# Reading an interface on TonB: charge, aromatic surface and a tight loop

The target is the energy transducer TonB from Paracoccaceae, possibly a single domain of it: MARPEREKAIKAATPDAEPSSSSVEAASTQPQSSAASRAGATDAKAQWGAAIRKRVERRKAYPRAAQGANGEVVVRMVIGTTGSLESVSVTRSSGNVELDKAALAAVRRAGRFPKAPEALEGNRHVFSLPIRFSP

The binder is a nanobody, numbered like the target by simple position along the chain, and it starts as: EVQLVESGGGLVQPGGSLRLSCAASDYTIILDYMGWYRQAPGKGREFVAAILSGGITLYADSVKGRFTISRDNSKNTVYLQMNSLRAEDTAVYYCAADSIGDIDYTYWGQGTQVTVSS

This is the structural model for those sequences.
Amino acid sequence: MARPEREKAIKAATPDAEPSSSSVEAASTQPQSSAASRAGATDAKAQWGAAIRKRVERRKAYPRAAQGANGEVVVRMVIGTTGSLESVSVTRSSGNVELDKAALAAVRRAGRFPKAPEALEGNRHVFSLPIRFSP
Amino acid sequence: EVQLVESGGGLVQPGGSLRLSCAASDYTIILDYMGWYRQAPGKGREFVAAILSGGITLYADSVKGRFTISRDNSKNTVYLQMNSLRAEDTAVYYCAADSIGDIDYTYWGQGTQVTVSS
């Protein structure tokens, strides 16, 4: 099993210190365009981020090994224009290894995300996604 | 299939140190998680330490400040430096890693014995 090195609107507000490889920012930085064009891209990214979050939440499962712990895991996701998950990693641990593992599993099980909207430019998109677990 | 090979166990006096290694046999497999669990005779498996692919480390409270986990990503190898060992650290230590092919499946090594005894 290979695990790639680990990579959005409704997007987490947390900026990632993205490694310099084909990195992108948590929010798209676009060339200045007309106000209507920027508003359309912002709406499209927000809708795409919401779809990504919904898919991950649908695949989230509380792990029995966490023994009733509560917690929040923040993951960084890199998603290509085709909706492929290119990387995922934990950027903030819940303090419970079983919750952190469950967060990664939820993202990977959801890993056929919708394609990036045409309004967004670039071939890689970074999202920081908080995932909350309660028994 | 991933195979995990542990090494570095042995007999040590209280206050001593050991360094465990765990290598994943299939270099092409990228692992979200590598870590250590231990099992003393007559007890259940307990979490010891983990390192996640983003570099985040986690430790059981009983080992914080004494044990340090690290990873060599180029070799798919994780290390556990165990300092200030105590009799209650005596256990079989198992390396664990998650499989990408089966997200809910954890691979386990065969274990390495650590014995802390005068």
């Amino acid at each position: 099993m290979a695990r790639p090195e680990r990579e959005k609107a409704i997007k987490a507000a947390t900026p990632d210190a993205e490694p310099s490889s084909s990195s992108v920012e948590a929010a798209s930085t676009q060339p200045q365009s007309s106000a209507a064009s920027r508003a359309g891209a912002t709406d499209a990214k927000a809708q795409w981020g919401a779809a990504i979050r919904k898919r991950v939440e649908r695949r989230k499962a509380y792990p029995r090994a966490a023994q009733g712990a509560n917690g929040e895991v923040v993951v960084r996701m890199v998603i290509g224009t085709t909706g492929s998950l290119e990387s995922v990693s934990v950027t903030r641990s819940s303090g419970n290894v079983e919750l952190d593992k469950a967060a990664l599993a939820a993202v990977r099980r959801a890993g056929r995300f919708p394609k990036a909207p045409e309004a967004l430019e670039g071939n890689r998109h970074v999202f920081s996604l908080p995932i909350r677990f309660s028994p | 299939e991933v195979q995990l090979v542990e090494s570095g166990g042995g007999l040590v006096q209280p206050g001593g140190s050991l360094r465990l290694s765990c290598a994943a046999s299939d270099y092409t497999i990228i692992l979200d998680y590598m870590g250590w669990y231990r099992q003393a005779p007559g007890k259940g498996r307990e979490f010891v330490a983990a390192i996640l692919s983003g570099g985040i480390t986690l430790y059981a409270d009983s080992v914080k400040g004494r044990f340090t986990i690290s990873r060599d990503n180029s070799k798919n190898t994780v290390y556990l430096q165990m300092n200030s060992l105590r009799a209650e650290d005596t256990a079989v230590y198992y390396c664990a890693a998650d499989s990408i092919g089966d997200i809910d499946y954890t691979y386990w090594g065969q274990g390495t014995q650590v014995t802390v005894s005068s």

Every verdict on binding below comes from a computed estimate of the interface, and the structures are modelled too; nothing here has been measured.

## CDR3 beside R109

The first mutation is D104->G, in the binder's CDR3. The mutant is predicted to bind much more tightly than the starting design, and it becomes the current lead. In the starting design, D104 forms a salt bridge with the target's R109, so the mutation gives up a pairing of opposite charges. G104 only grazes A105 and R109 of the target. Elsewhere in CDR3, the binder's T106 gains an H-bond to target K101. That one new bond hardly accounts for so large a gain; perhaps the loop sits better with no side chain to accommodate at 104.

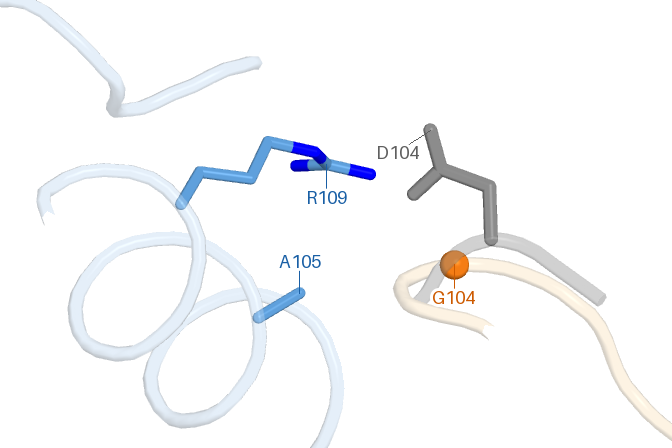
D104->G in the binder, with the old side chain in gray, the new residue in orange and target residues A105 and R109 in blue. Here and below, any dashes link polar atoms that lie close in one sampled model; the description keeps to bonds found in a majority of the models.

## CDR2 between strand and helix

The next mutation is L52->F, in the binder's CDR2. Predicted affinity is higher than for the current lead, so F52 is carried forward. L52 lies against V90, on a strand of the target, and D100, on a helix. F52 keeps both neighbors and also reaches V97, K101 and L104 of the target, while the modelled pose shifts. A plausible reason is size: the flat aromatic ring offers more nonpolar surface than leucine does.

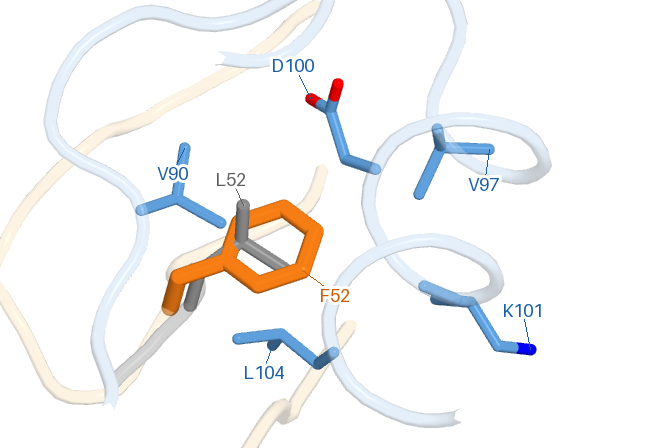
L52->F in the binder, shown with target residues V90, V97, D100, K101 and L104.

At the same position, F52->W puts a still larger aromatic side chain in place. This mutation is expected to hurt binding, and the current lead keeps F52. W52 still lies against V90, D100, K101 and L104 of the target but no longer touches V97. The pose moves again, and the binder's D32, in CDR1, loses its contact with target L104. Tryptophan may simply be too bulky to fit here without disturbing its surroundings.

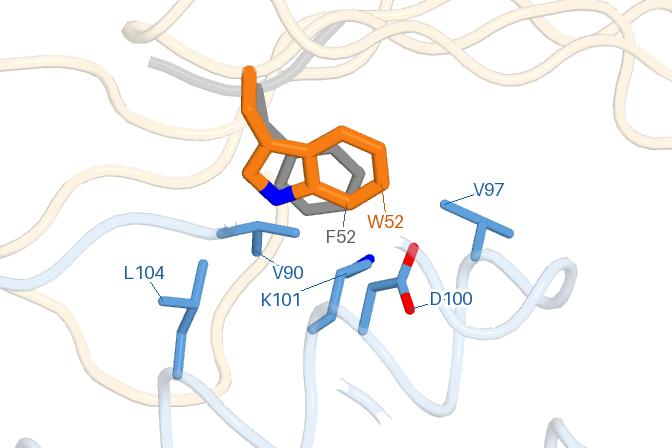
F52->W in the binder, shown with target residues V90, V97, D100, K101 and L104.

## CDR3 against K101 and R108

I100->Y exchanges an aliphatic side chain in the binder's CDR3 for a larger aromatic one with a hydroxyl group. The modelled interaction gets weaker, and the current lead stays as it is. Both I100 and Y100 rest against target R108, although the pose shifts between them. The listed contacts therefore do not explain the loss.

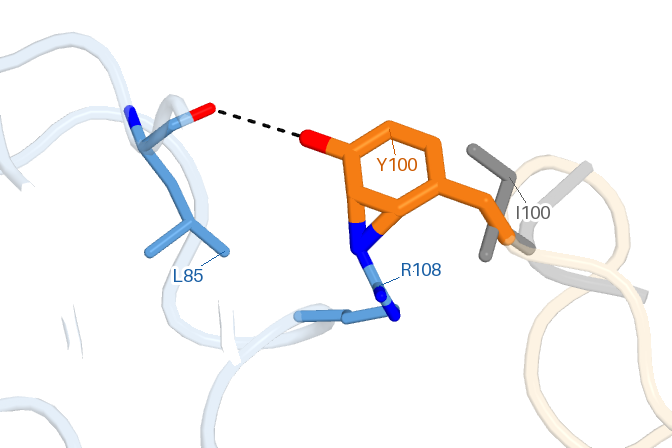
I100->Y in the binder, shown with target residues L85 and R108.

D98->Y, also in CDR3, replaces an acidic side chain with a neutral aromatic one. The mutant is predicted to bind far more weakly than the current lead, which is retained. D98 forms a salt bridge with target K101; Y98 still lies against that lysine but has no negative charge to offer it. The pose shifts, and contacts are lost around it: D32 leaves target L104, F52 leaves K101, and I103 leaves A105. Losing the charge pairing is a likely part of the cause.

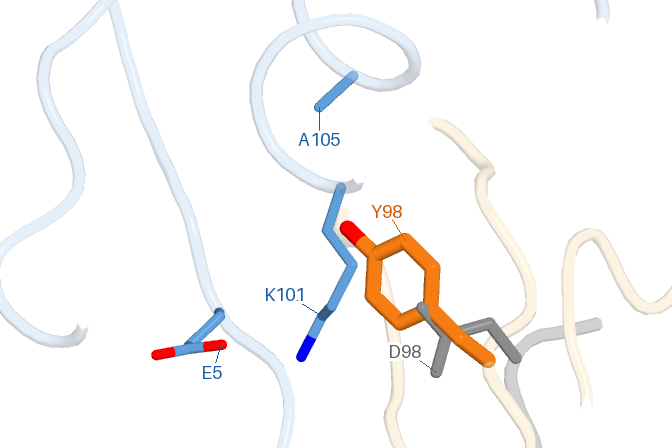
D98->Y, with the old binder laid onto the new pose, beside target residues E5, K101 and A105.

## CDR1 and the CDR3 loop

Two mutations come together in the next mutant: Y33->F in CDR1 and G104->L in CDR3. Together they are expected to hurt binding badly, and neither is kept. F33 lies against the same target residues as Y33, V97 and K101. The binder's new L104 finds no steady partner on the target, where G104 at least grazes R109. As the pose shifts, I100 gains contacts with L104 and A105 of the target and a backbone H-bond to R108, but D32 loses target L104, and I103 loses A105 and R108. Leucine's bulk at 104 may crowd the loop, though this pairing cannot show which mutation does the harm.

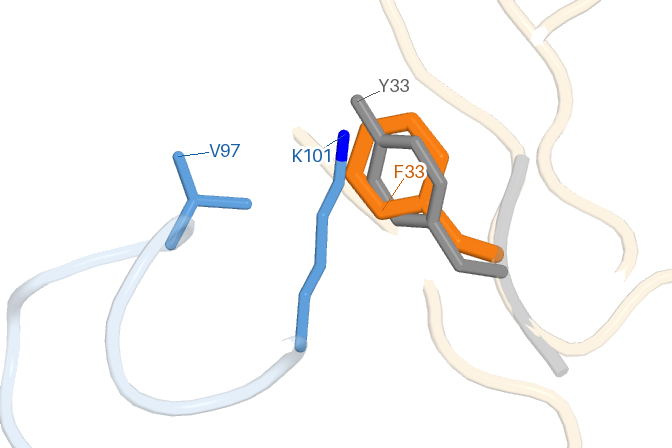
Y33->F in the binder, shown with target residues V97 and K101.

I103->L is a small change on paper, since the two CDR3 side chains are equally nonpolar and have the same number of atoms. Even so, the modelled interaction becomes far weaker, and I103 remains in the current lead. Both side chains rest against A105, R108 and R109 of the target. What does change is the pose, and with it the H-bond from the binder's T106 to target K101, which disappears. The different branching of leucine may matter, but the contacts explain the size of the drop only in part.

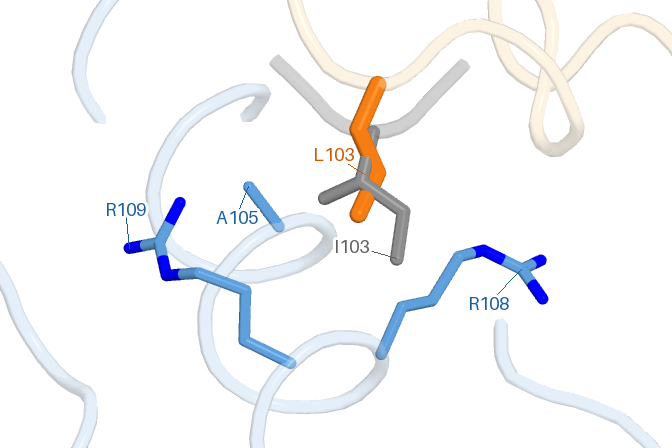
I103->L in the binder, shown with target residues A105, R108 and R109.

G104->N gives the CDR3 loop a polar, uncharged side chain. The mutant is predicted to bind far more weakly, so the current lead keeps its glycine. N104 does no more than brush A105 and R109 of the target. Meanwhile the pose shifts, I103 loses R108 and R109, and T106 loses its H-bond to K101. An inference from size fits: a side chain at 104 adds little contact of its own and may push its neighbors out of place.

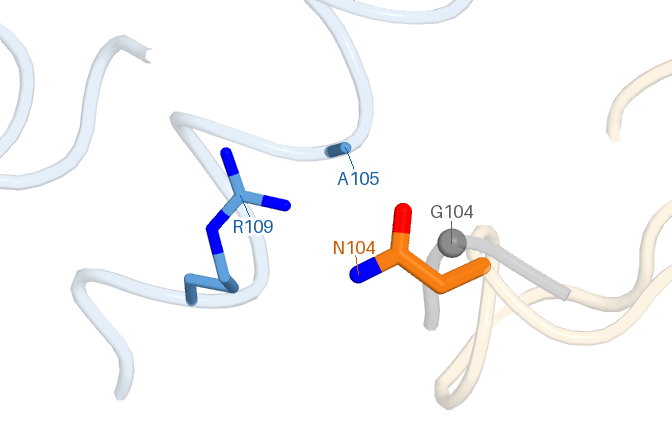
G104->N in the binder, shown with target residues A105 and R109.

## CDR1 and CDR2 around D100

Another pair of mutations follows: Y33->T in CDR1 and F52->Y in CDR2. Together they are predicted to strengthen binding, and both pass into the current lead. T33 keeps the contact with target K101 but gives up V97. Y52 stays against V90 and D100 and adds an H-bond to D100, while losing V97, K101 and L104. The pose shifts, and D32 no longer touches target L104. The gain comes despite fewer nonpolar contacts; the new polar bond to D100 may help, but the two mutations are not separated, so neither can take the credit.

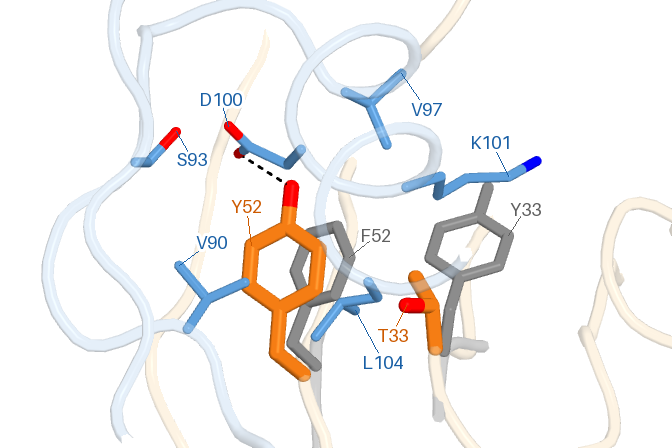
Y33->T and F52->Y in the binder, shown with target residues V90, S93, V97, D100, K101 and L104.

Y52->R trades the aromatic ring for a long, positively charged side chain. Predicted affinity is much lower, and the current lead keeps Y52. The model does not settle on a reliable placement for this mutant, so no new contacts can be read from it. What is given up is clear enough: the surface against V90 and D100 of the target, and the H-bond to D100. Arginine's charge could in principle suit the acidic D100, but that evidently does not make up for the missing ring in the model.

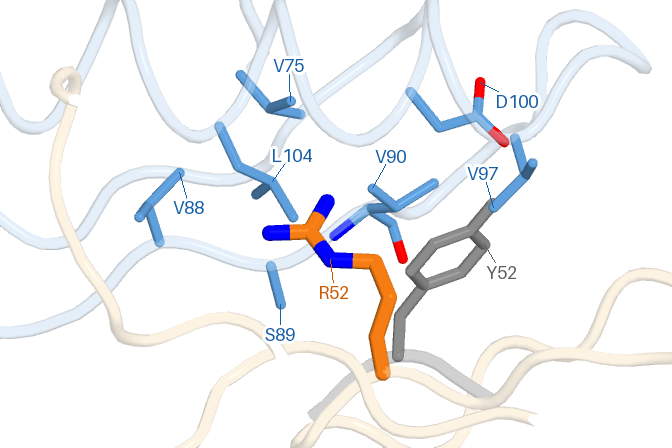
Y52->R, with the mutant laid onto the earlier pose, beside target residues V75, V88, S89, V90, V97, D100 and L104.

Y52->S keeps a hydroxyl group at this position but removes the ring. This mutation too is predicted to weaken binding greatly, and it is not carried forward. Again the modelled complex has no dependable pose, so the new contacts remain unknown. Serine is probably too small to replace the tyrosine's contact with V90 and D100.

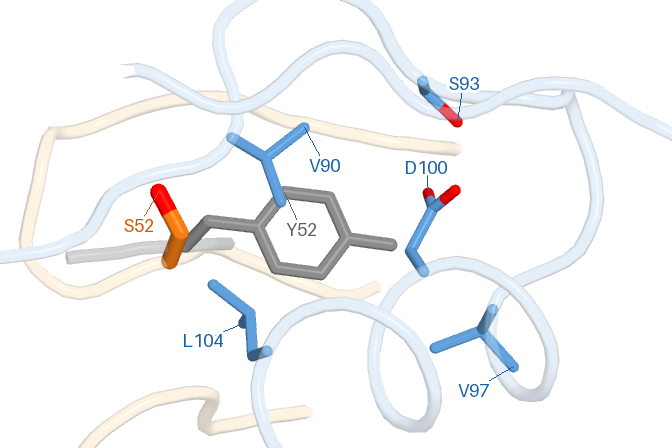
Y52->S, with the mutant laid onto the earlier pose, beside target residues V90, S93, V97, D100 and L104.

## Hydroxyl groups and loop edges

T106->S shortens a CDR3 side chain while retaining its hydroxyl. Predicted affinity is essentially unchanged, and the current lead keeps T106. The H-bond to target K101 survives, as might be expected when the polar group is preserved. In the framework, the binder's Y37 loses its H-bond to target E98, with no visible cost in the prediction.

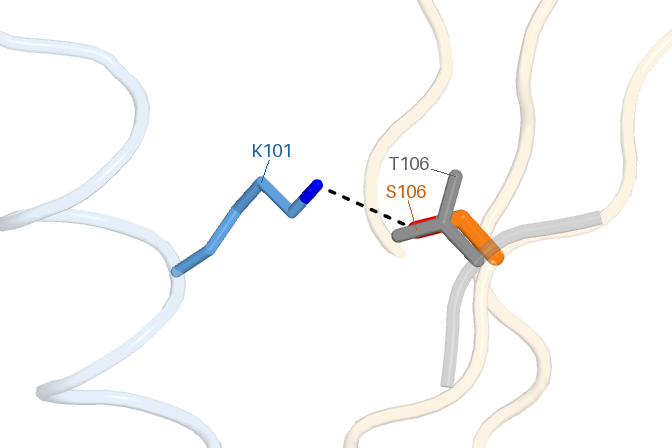
T106->S in the binder, shown with target residue K101.

The next mutant combines S53->L in CDR2 with I103->P in CDR3. The modelled interaction is neither stronger nor weaker to any meaningful degree, and neither mutation is adopted. S53 only skims V88 and S89 of the target; L53 only skims V88 and R108. P103 still rests against A105, R108 and R109, and its backbone adds an H-bond to R109. Keeping the nonpolar contact at 103 may explain the even result, though one mutation could be masking the other.

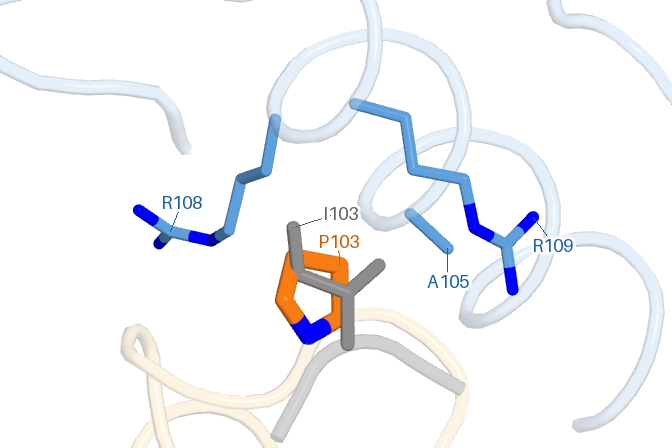
I103->P in the binder, shown with target residues A105, R108 and R109.

## The acidic residues of CDR1 and CDR3

D32->E in CDR1 and D98->V in CDR3 are made together: one lengthens an acidic side chain, the other removes a charge. The pair is expected to hurt binding severely, and the current lead retains both aspartates. D32 forms a salt bridge with target R108, whereas E32 lies against S89 and L104 instead. V98 has no steady contact in place of the salt bridge to K101. With the shifted pose, T33 leaves K101, Y37 loses its H-bond to E98, and I100 trades its side-chain contact with R108 for a backbone H-bond. Two charge pairings vanish at once, a likely reason for the drop, but their shares cannot be divided here.

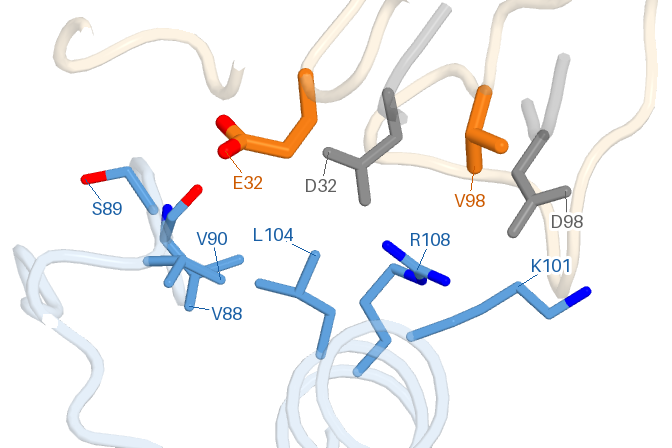
D32->E and D98->V in the binder, shown with target residues V88, S89, V90, K101, L104 and R108.

## The CDR2 edge near V88

S53->N places a larger polar side chain at the edge of CDR2. Predicted affinity stays level, and the current lead keeps S53. Where S53 merely grazes V88 and S89, the side chain of N53 forms an H-bond to the target's backbone at V88. The extra bond brings no predicted benefit; the contacts do not say why.

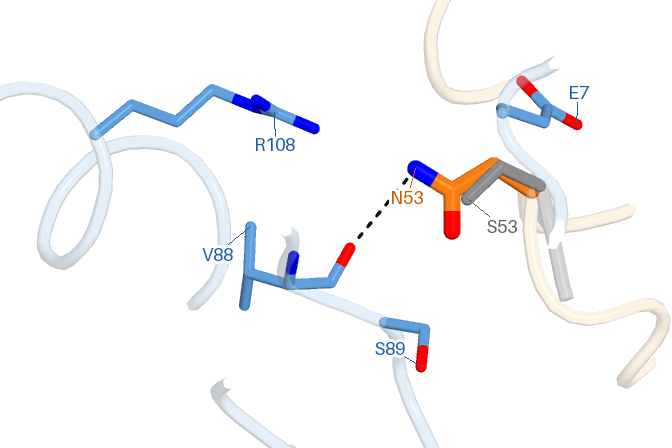
S53->N, with the old binder laid onto the new pose, beside target residues E7, V88, S89 and R108.

S53->T adds a little bulk and keeps the hydroxyl. This mutant, too, is predicted to bind about as well as the current lead, which stands unchanged. T53 has no steady contact with the target, so even the light touch on V88 and S89 is gone. The serine's side chain probably contributes little.

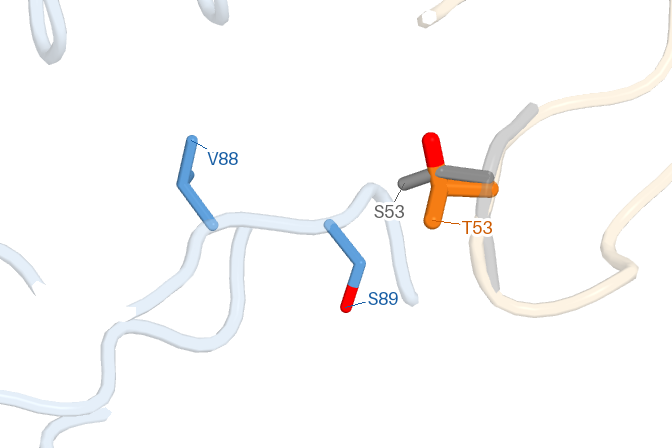
S53->T in the binder, shown with target residues V88 and S89.

## The best design and what the target wants

The best design overall is the mutant that brings in T33 and Y52 on top of G104, and it is predicted to bind far more tightly than the starting design: EVQLVESGGGLVQPGGSLRLSCAASDYTIILDTMGWYRQAPGKGREFVAAIYSGGITLYADSVKGRFTISRDNSKNTVYLQMNSLRAEDTAVYYCAADSIGDIGYTYWGQGTQVTVSS

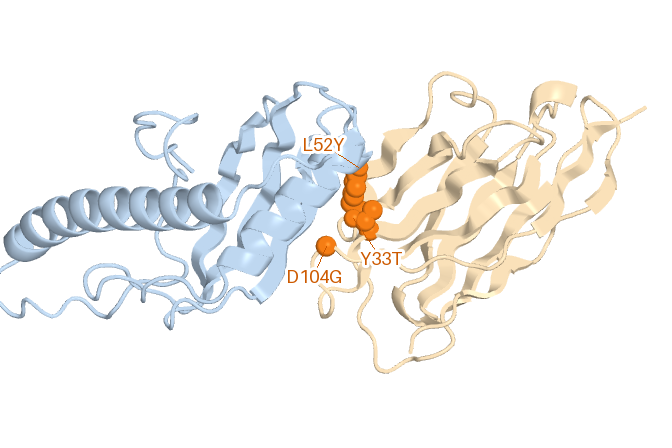
The whole final complex, with the target in pale blue, the binder in pale orange and the side chains that differ from the start as orange spheres.

The predictions favor a binder that meets this target's basic helix with well-placed acids. D98 faces K101, and losing its charge is costly in both mutants that try it. D32 faces R108 and looks worth keeping, though its only mutation comes alongside a change at 98.

Position 52 wants a mid-sized aromatic side chain beside V90 and D100. Phenylalanine improves on leucine, and tyrosine works in the best design, though its gain is shared with T33. Tryptophan appears too large, while arginine and serine lose the ring and fare much worse.

In CDR3, glycine is the favored residue at 104: aspartate and asparagine both do worse there, as does leucine in a paired mutant. Position 103 calls for a nonpolar side chain against A105, R108 and R109, but its shape matters: isoleucine suits, leucine does not, and proline is tolerated in a paired mutant. Isoleucine is preferred to tyrosine at 100, and a small hydroxyl side chain at 106 serves K101.

Position 53 accepts change without clear gain, so it is a poor place to look for affinity. Above all, the predictions advise against removing the acid at 98, filling the space at 104, or giving up the ring at 52.